# Sequence changes in a minibinder against a streptococcal alpha/beta hydrolase

The target was an alpha/beta hydrolase from Streptococcus, possibly a single domain of it.

Target sequence: MFFQSSGTAKASIVFYQGALVEETAYANLAKNLAQEGFDVYLLKTPLNLPVLSSNKALKVIAKNNLSNVYLAGHSLGGVVACLNAADSDSQAISGLILLASYLSEKTDLSDSDLKVLSITTSNDKVLHWDNYEKAKKRLPGDTEYLTIVGGNHSGFGDYGKQTKDGKATISQTEQENQIISAITNFID

Starting binder sequence: MSARERELTAAIEKLIAEFRKGTPEEKKVLRKKLRKLFKALKKEMEKIVGPEGMAEIMNSVDSFLAQ

A model of the two together, with the target as the first chain:
């Protein structure tokens, strides 16, 4: 799905869905980012599993001749976005936006020039926090971290509450607004 | 994807459609079938995302099937 910016695009965001979450669950986030001046590509992957089309972002970048691209993803989608960033020498990719996600143990971006924003929530009980913490050593030293107090894992998309997740103490709209603000400030 | 992976993907997709429409009794049978099919993809997926990413996939599968 493509969400065109309201004016001249500041950047392009190419977004991988969470595992078994329809890409349309991120449509409100993408629409609101487009209103902030970003072109947003919500990727659709087989079975809603980014791993089954793990180079799709790179194909979209090439097909559309994109530049100033931020690879993004929620949960498993963020893991795949990181794999794309590590596997590509493309000058088109400017950074990574990780939503409740982490760098795979297979990759090391500590020497990379990529800009990285990592957003988590305080009530997330789905994220593998040990893997998240271990991965920080393999991200660039200037990586930006944000914890949205009161948010949960499921609040990154419109797909209901995921089993075993923590209870949010803020609305999903408030969580989304903080995500949009963080992304906008990070790219601007 | 290999021909085997395409076959598994198509089978899973069909059963997911049935699962979403199923009665509680139908869902019980379909959970077992779907979990088995996802496990058949596990080795190939793990090669791509590693053990940590694969654990995340299976956690998401379990969460989906608990609906």

All structures and binding outcomes here were predicted from models of the target–binder complex, and none was measured.

## Step 1: Gly22Ala

Gly22Ala, in a binder loop, scored level with the starting design, which remained the template, the best design so far. Neither residue made steady contact with the target, so the added methyl group had little to act on. Binder Ser60 and Ser63 lost contacts with target Ala19 and Thr163, at no evident cost.

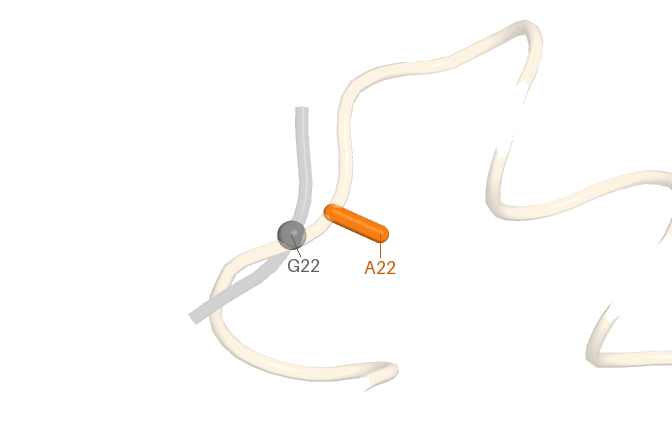
Gly22Ala, with no target residue close enough to draw; close-ups show the old side chain in gray, the new in orange and target residues in blue. Only one of the repeated predictions is pictured each time, with dashes for its possible hydrogen bonds; the description keeps to bonds found in a majority of the models.

## Step 2: Ile12Leu

Ile12Leu, in the binder's first helix, made no real difference and was not kept. Both isomers packed against target Leu47, suggesting that this hydrophobic contact tolerated either branching pattern.

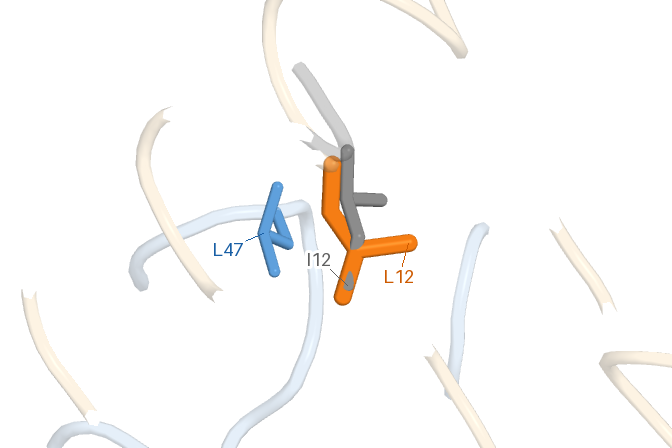
Ile12Leu beside target Leu47.

## Step 3: Phe38Gln and Glu52Gln

Together, Phe38Gln in helix 2 and Glu52Gln in helix 3 scored far below the template and were dropped. The phenylalanine had rested on target Leu20 and Leu49, whereas the polar glutamine found no steady partner. Gln52 removed a negative charge near target Glu105 and added a hydrogen bond to target Asn131. The lost aromatic packing seemed the likelier cause, though the pair could not be separated.

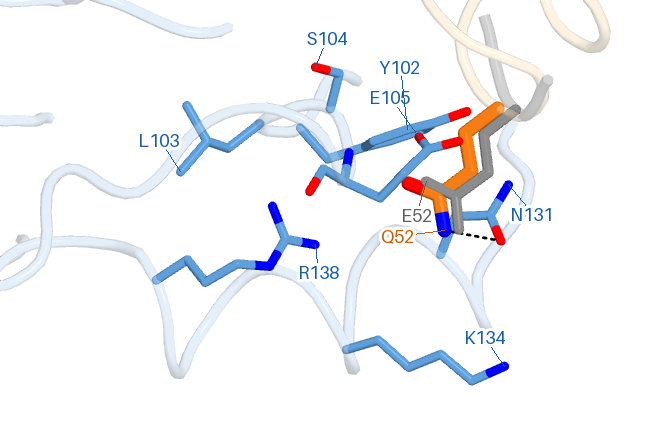
Glu52Gln among target residues including Tyr102, Glu105 and Asn131.

## Step 4: Leu41Asn

With Leu41Asn in helix 2, the design fell far below the template, which stood. The leucine had only grazed target Leu47, and the asparagine made no steady contact. However, binder Phe38, Met45 and Val49 lost their packing on target Leu20, Leu52 and Val79, respectively. Leu41 may therefore have supported the helix's hydrophobic face in a way a small amide could not.

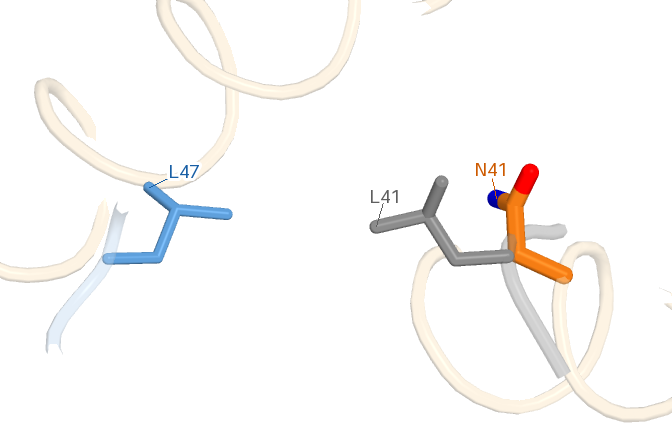
Leu41Asn near target Leu47.

## Step 5: Lys47Glu

The charge reversal Lys47Glu, in helix 2, scored about even with the template and was set aside. Both residues hydrogen-bonded to target Lys106 through their backbone, which probably explains why the side chain's charge mattered so little.

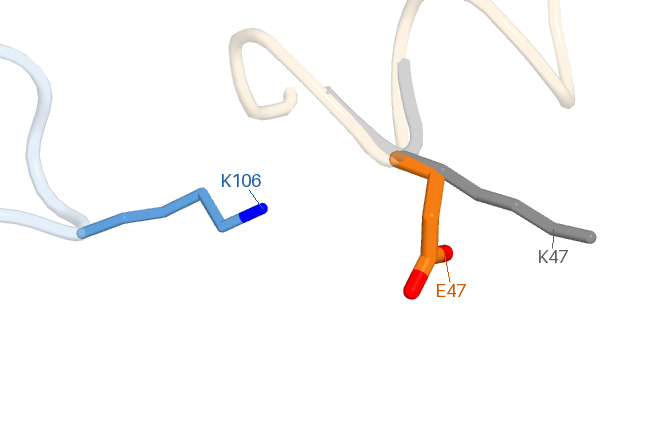
Lys47Glu beside target Lys106.

## Step 6: Met1Tyr

Met1Tyr, at the binder's N terminus, scored below the template and was discarded. Methionine and tyrosine each just brushed target Leu52. Farther away, binder Val49 and Ser60 lost packing while Glu56 and Ala66 gained some, and the contacts offered no clear explanation.

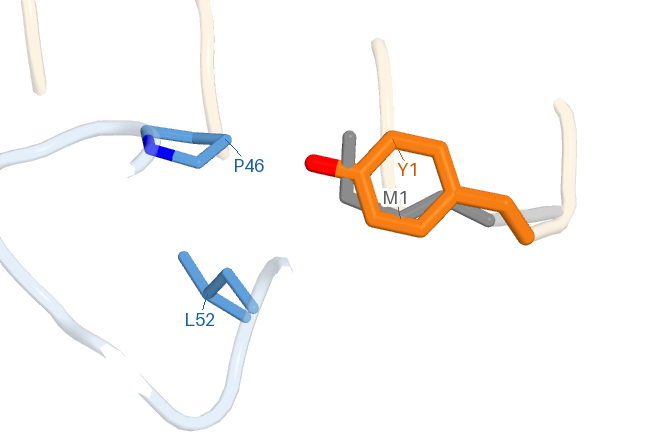
Met1Tyr near target Pro46 and Leu52.

## Step 7: Glu5Met and Phe64Leu

Glu5Met in helix 1 and Phe64Leu in helix 3 jointly scored above the template, and this design replaced it. Glu5 had made no steady contact, while Met5 lightly touched target Leu52. Leu64 packed on target Leu20 as the phenylalanine had. Nearby, binder Ser60 gained packing on Leu20 and a hydrogen bond to the backbone of target Ala19, although binder Arg20 lost its salt bridge to target Glu22. The smaller leucine may have let helix 3 settle better, but neither change was tested alone.

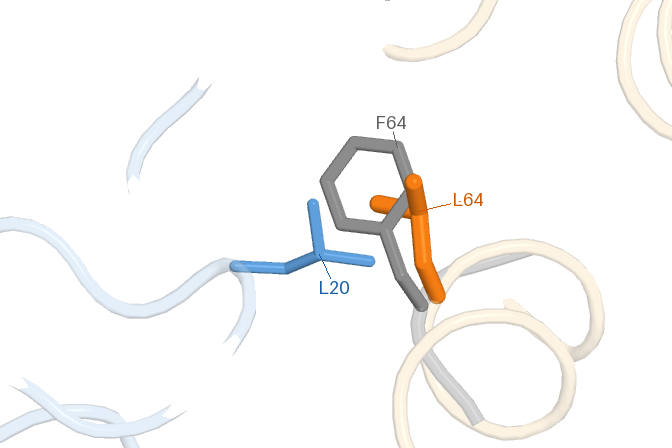
Phe64Leu beside target Leu20.

## Step 8: Ile48Asn and Ala66Glu

Combining Ile48Asn in helix 2 with Ala66Glu in helix 3 put the score far below the template, so neither was kept. Asn48 still lay against target Val51 but lacked the isoleucine's backbone hydrogen bond to target Lys106. Ala66 had skimmed target Thr163, and Glu66 had no steady contact. Binder Val49 and Glu52 also lost backbone hydrogen bonds to target Ser104 and Tyr102. An amide against valine may have unsettled this region, though Glu66 could have contributed.

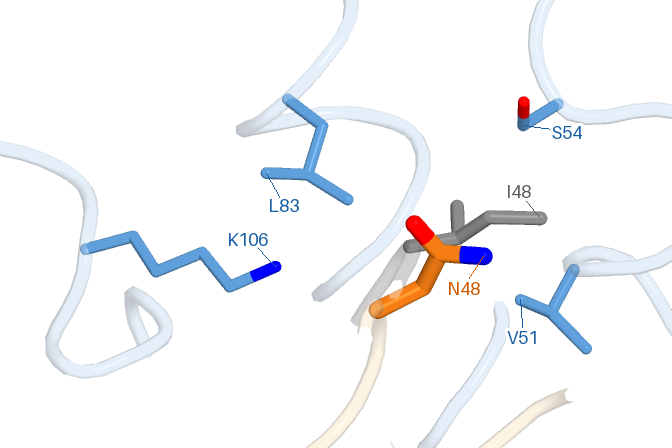
Ile48Asn with target Val51, Ser54, Leu83 and Lys106.

## Step 9: Glu52Ser

Glu52Ser, early in helix 3, scored above the template and was carried forward. The glutamate had formed a salt bridge with target Lys134, but also sat close to the like charge of target Glu105. Serine gave up the salt bridge, kept the backbone hydrogen bonds to target Tyr102 and Glu105, and added a side-chain hydrogen bond to Glu105. Replacing repulsion with a short hydrogen-bond donor plausibly outweighed the loss. Gln52 had also removed the charge, but Phe38Gln may have masked any benefit.

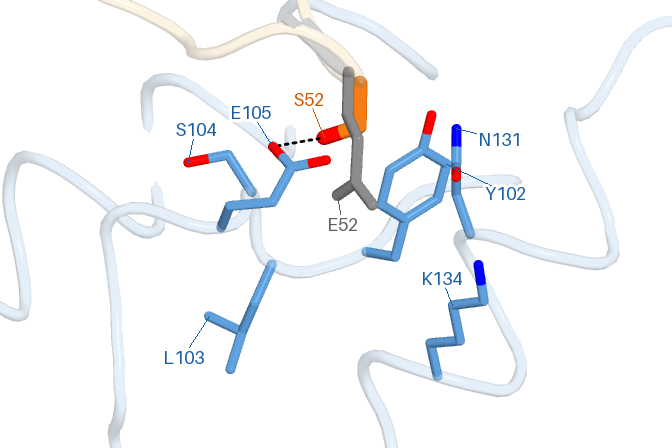
Glu52Ser among target residues including Tyr102, Glu105, Asn131 and Lys134.

## Step 10: Phe38Ala

On its own, Phe38Ala in helix 2 scored far below the template and was rejected. The ring had packed on target Leu20, and alanine made no steady contact, presumably being too short. Binder Ser63 also lost its hydrogen bonds to target Thr163. The result strengthened the suspicion that losing Phe38 had hurt in step 3.

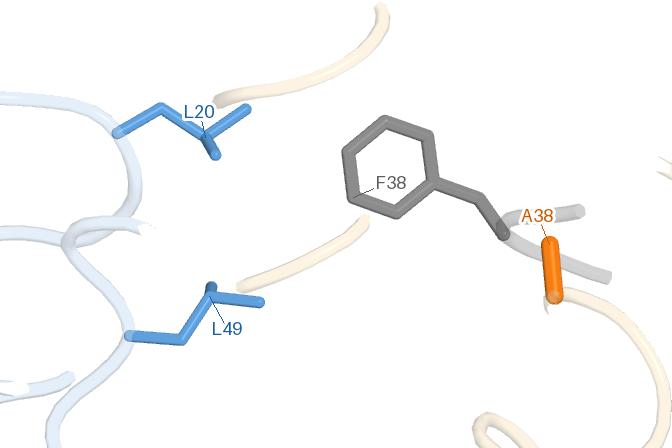
Phe38Ala with target Leu20 and Leu49.

## Step 11: Gly50Leu

Gly50Leu, in the loop between helices 2 and 3, landed far below the template and went no further. Glycine had made glancing contact with target Glu105 and Lys106, as leucine did with Ser104 and Glu105. The preceding binder residues lost more: Lys47 its backbone bond to target Lys106, and Ile48 and Val49 their packing on target Val51 and Val79. Glycine allows backbone angles that leucine disfavors, and this turn may have needed them.

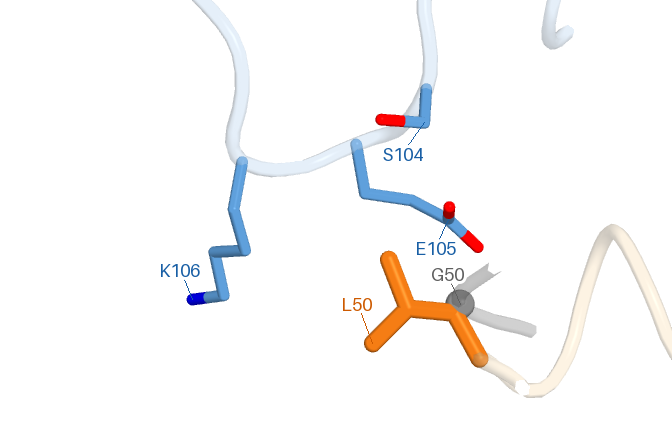
Gly50Leu near target Ser104, Glu105 and Lys106.

## Step 12: Glu56Met

Glu56Met in helix 3 lifted the score above the template, and the variant took its place. The glutamate had hydrogen-bonded to target Ser75 and Tyr102 while lying against Leu76 and Tyr102. Methionine lost those bonds but packed on all three residues and on target Val79, and binder Ile57 gained contact with target Leu49. This largely hydrophobic pocket probably suited a flexible nonpolar chain better than a carboxylate, which is costly to strip of water.

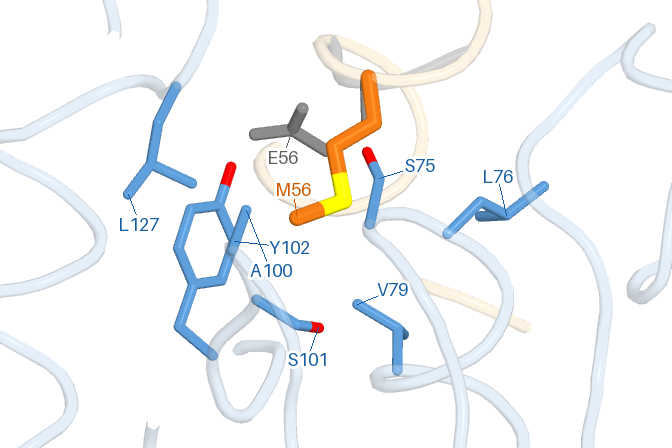
Glu56Met among target residues including Ser75, Leu76, Val79 and Tyr102.

## Step 13: Met56Arg and Val61Arg

The helix 3 pair Met56Arg and Val61Arg scored below the template and was not adopted. Arg56 left the methionine's pocket, instead packing on target Val126 and His128 and hydrogen-bonding to the backbone of Val126 and Leu127. Arg61 lost the valine's faint contact with target Leu20. The result fitted a pocket that disfavors either charge, though Arg61 may have shared the blame.

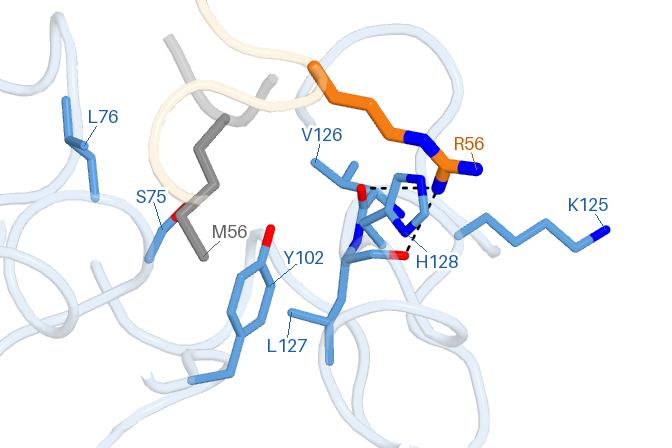
Met56Arg among target residues including Leu76, Tyr102, Val126, Leu127 and His128.

## Step 14: Phe38Leu

Phe38Leu in helix 2 scored below the template, so phenylalanine stayed. Leucine, like glutamine and alanine before it, failed to hold the contact with target Leu20. The drop was smaller than with alanine, suggesting that hydrophobic bulk helped but could not replace the ring's reach.

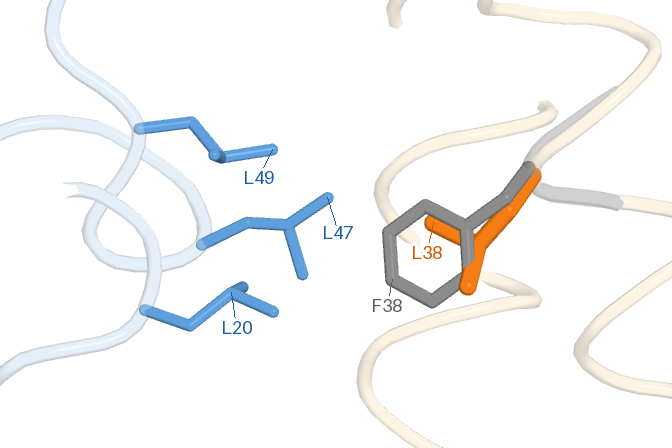
Phe38Leu with target Leu20, Leu47 and Leu49.

## Step 15: Glu13Met and Lys47Glu

Pairing Glu13Met in helix 1 with Lys47Glu in helix 2 left the score essentially unchanged, and the template stayed. Met13 packed on target Leu47, which the glutamate had only grazed. Glu47 made a backbone hydrogen bond to target Lys106, where the lysine now had only slight contact. These apparently peripheral gains brought no net benefit.

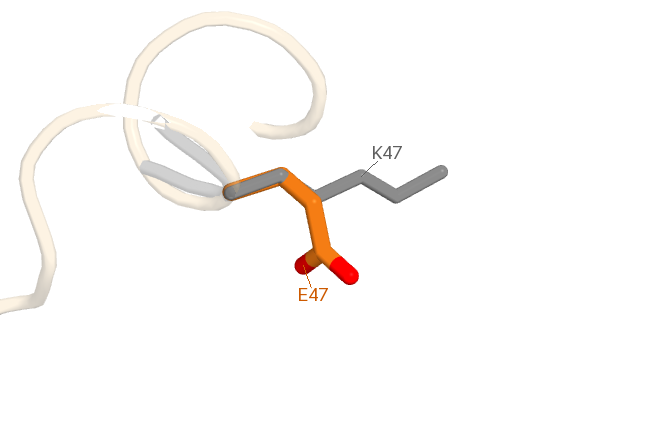
Lys47Glu, with no target residue near enough to be drawn.

## Step 16: Met1Phe and Glu13Arg

Met1Phe at the N terminus and Glu13Arg in helix 1 scored on a par with the template and were not retained. Met1 had by now packed on target Pro46 and Leu52, and phenylalanine kept only Leu52. Arg13 packed on target Leu47 where glutamate had merely brushed it, while binder Ile57 lost target Leu49. Small gains and losses may have cancelled.

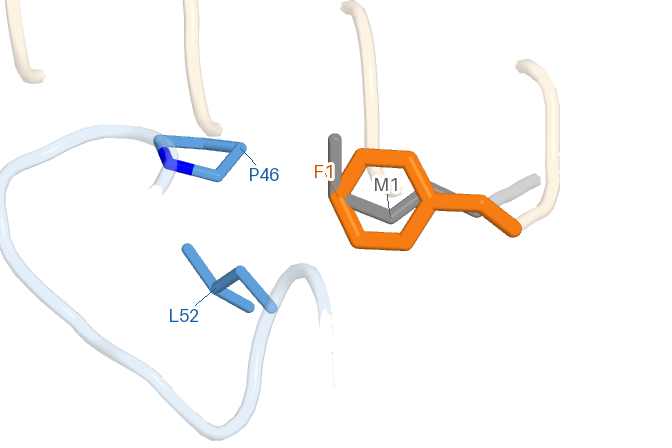
Met1Phe near target Pro46 and Leu52.

## The final design

The best design came from step 12 and carried Glu5Met, Glu52Ser, Glu56Met and Phe64Leu. It scored far above the starting design, and its interface was predicted with confidence.

Final binder sequence: MSARMRELTAAIEKLIAEFRKGTPEEKKVLRKKLRKLFKALKKEMEKIVGPSGMAMIMNSVDSLLAQ

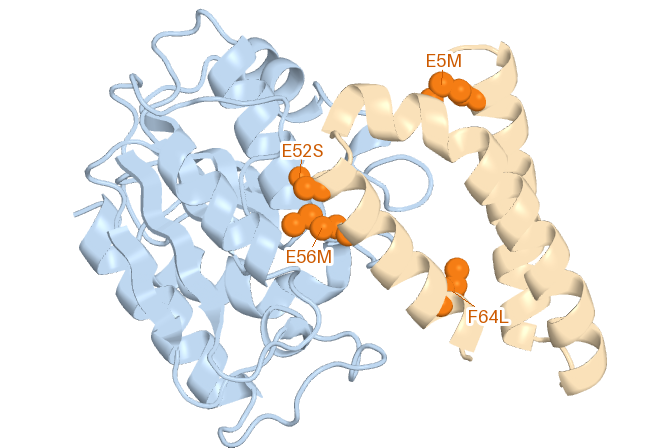
The final complex, with the target in pale blue, the binder in pale orange and side chains that differ from the start as orange spheres.

## What this target wants from a binder

The predictions favored a mainly hydrophobic interface. Binder position 38 did best with phenylalanine against target Leu20, which Leu64 also covered. Position 56 favored uncharged methionine against target Leu76, Val79 and Tyr102, and position 52 favored a small hydrogen-bond donor over an acid beside target Glu105.

Around these, binder Met45, Ile48, Val49 and Ile57 covered the target's nonpolar patch of Leu49, Val51, Leu52, Leu76 and Val79. Binder Asn59, Ser60 and Ser63 supplied hydrogen bonds to target His128, Ala19 and Thr163, respectively, though they were never varied.

The predictions argued against shrinking Phe38, replacing Gly50 with a bulky residue, or putting a polar residue at 41. Less certainly, they disfavored a polar residue at 48 and tyrosine at 1. The changes tried at binder positions 12, 13, 22 and 47 made little difference to predicted binding.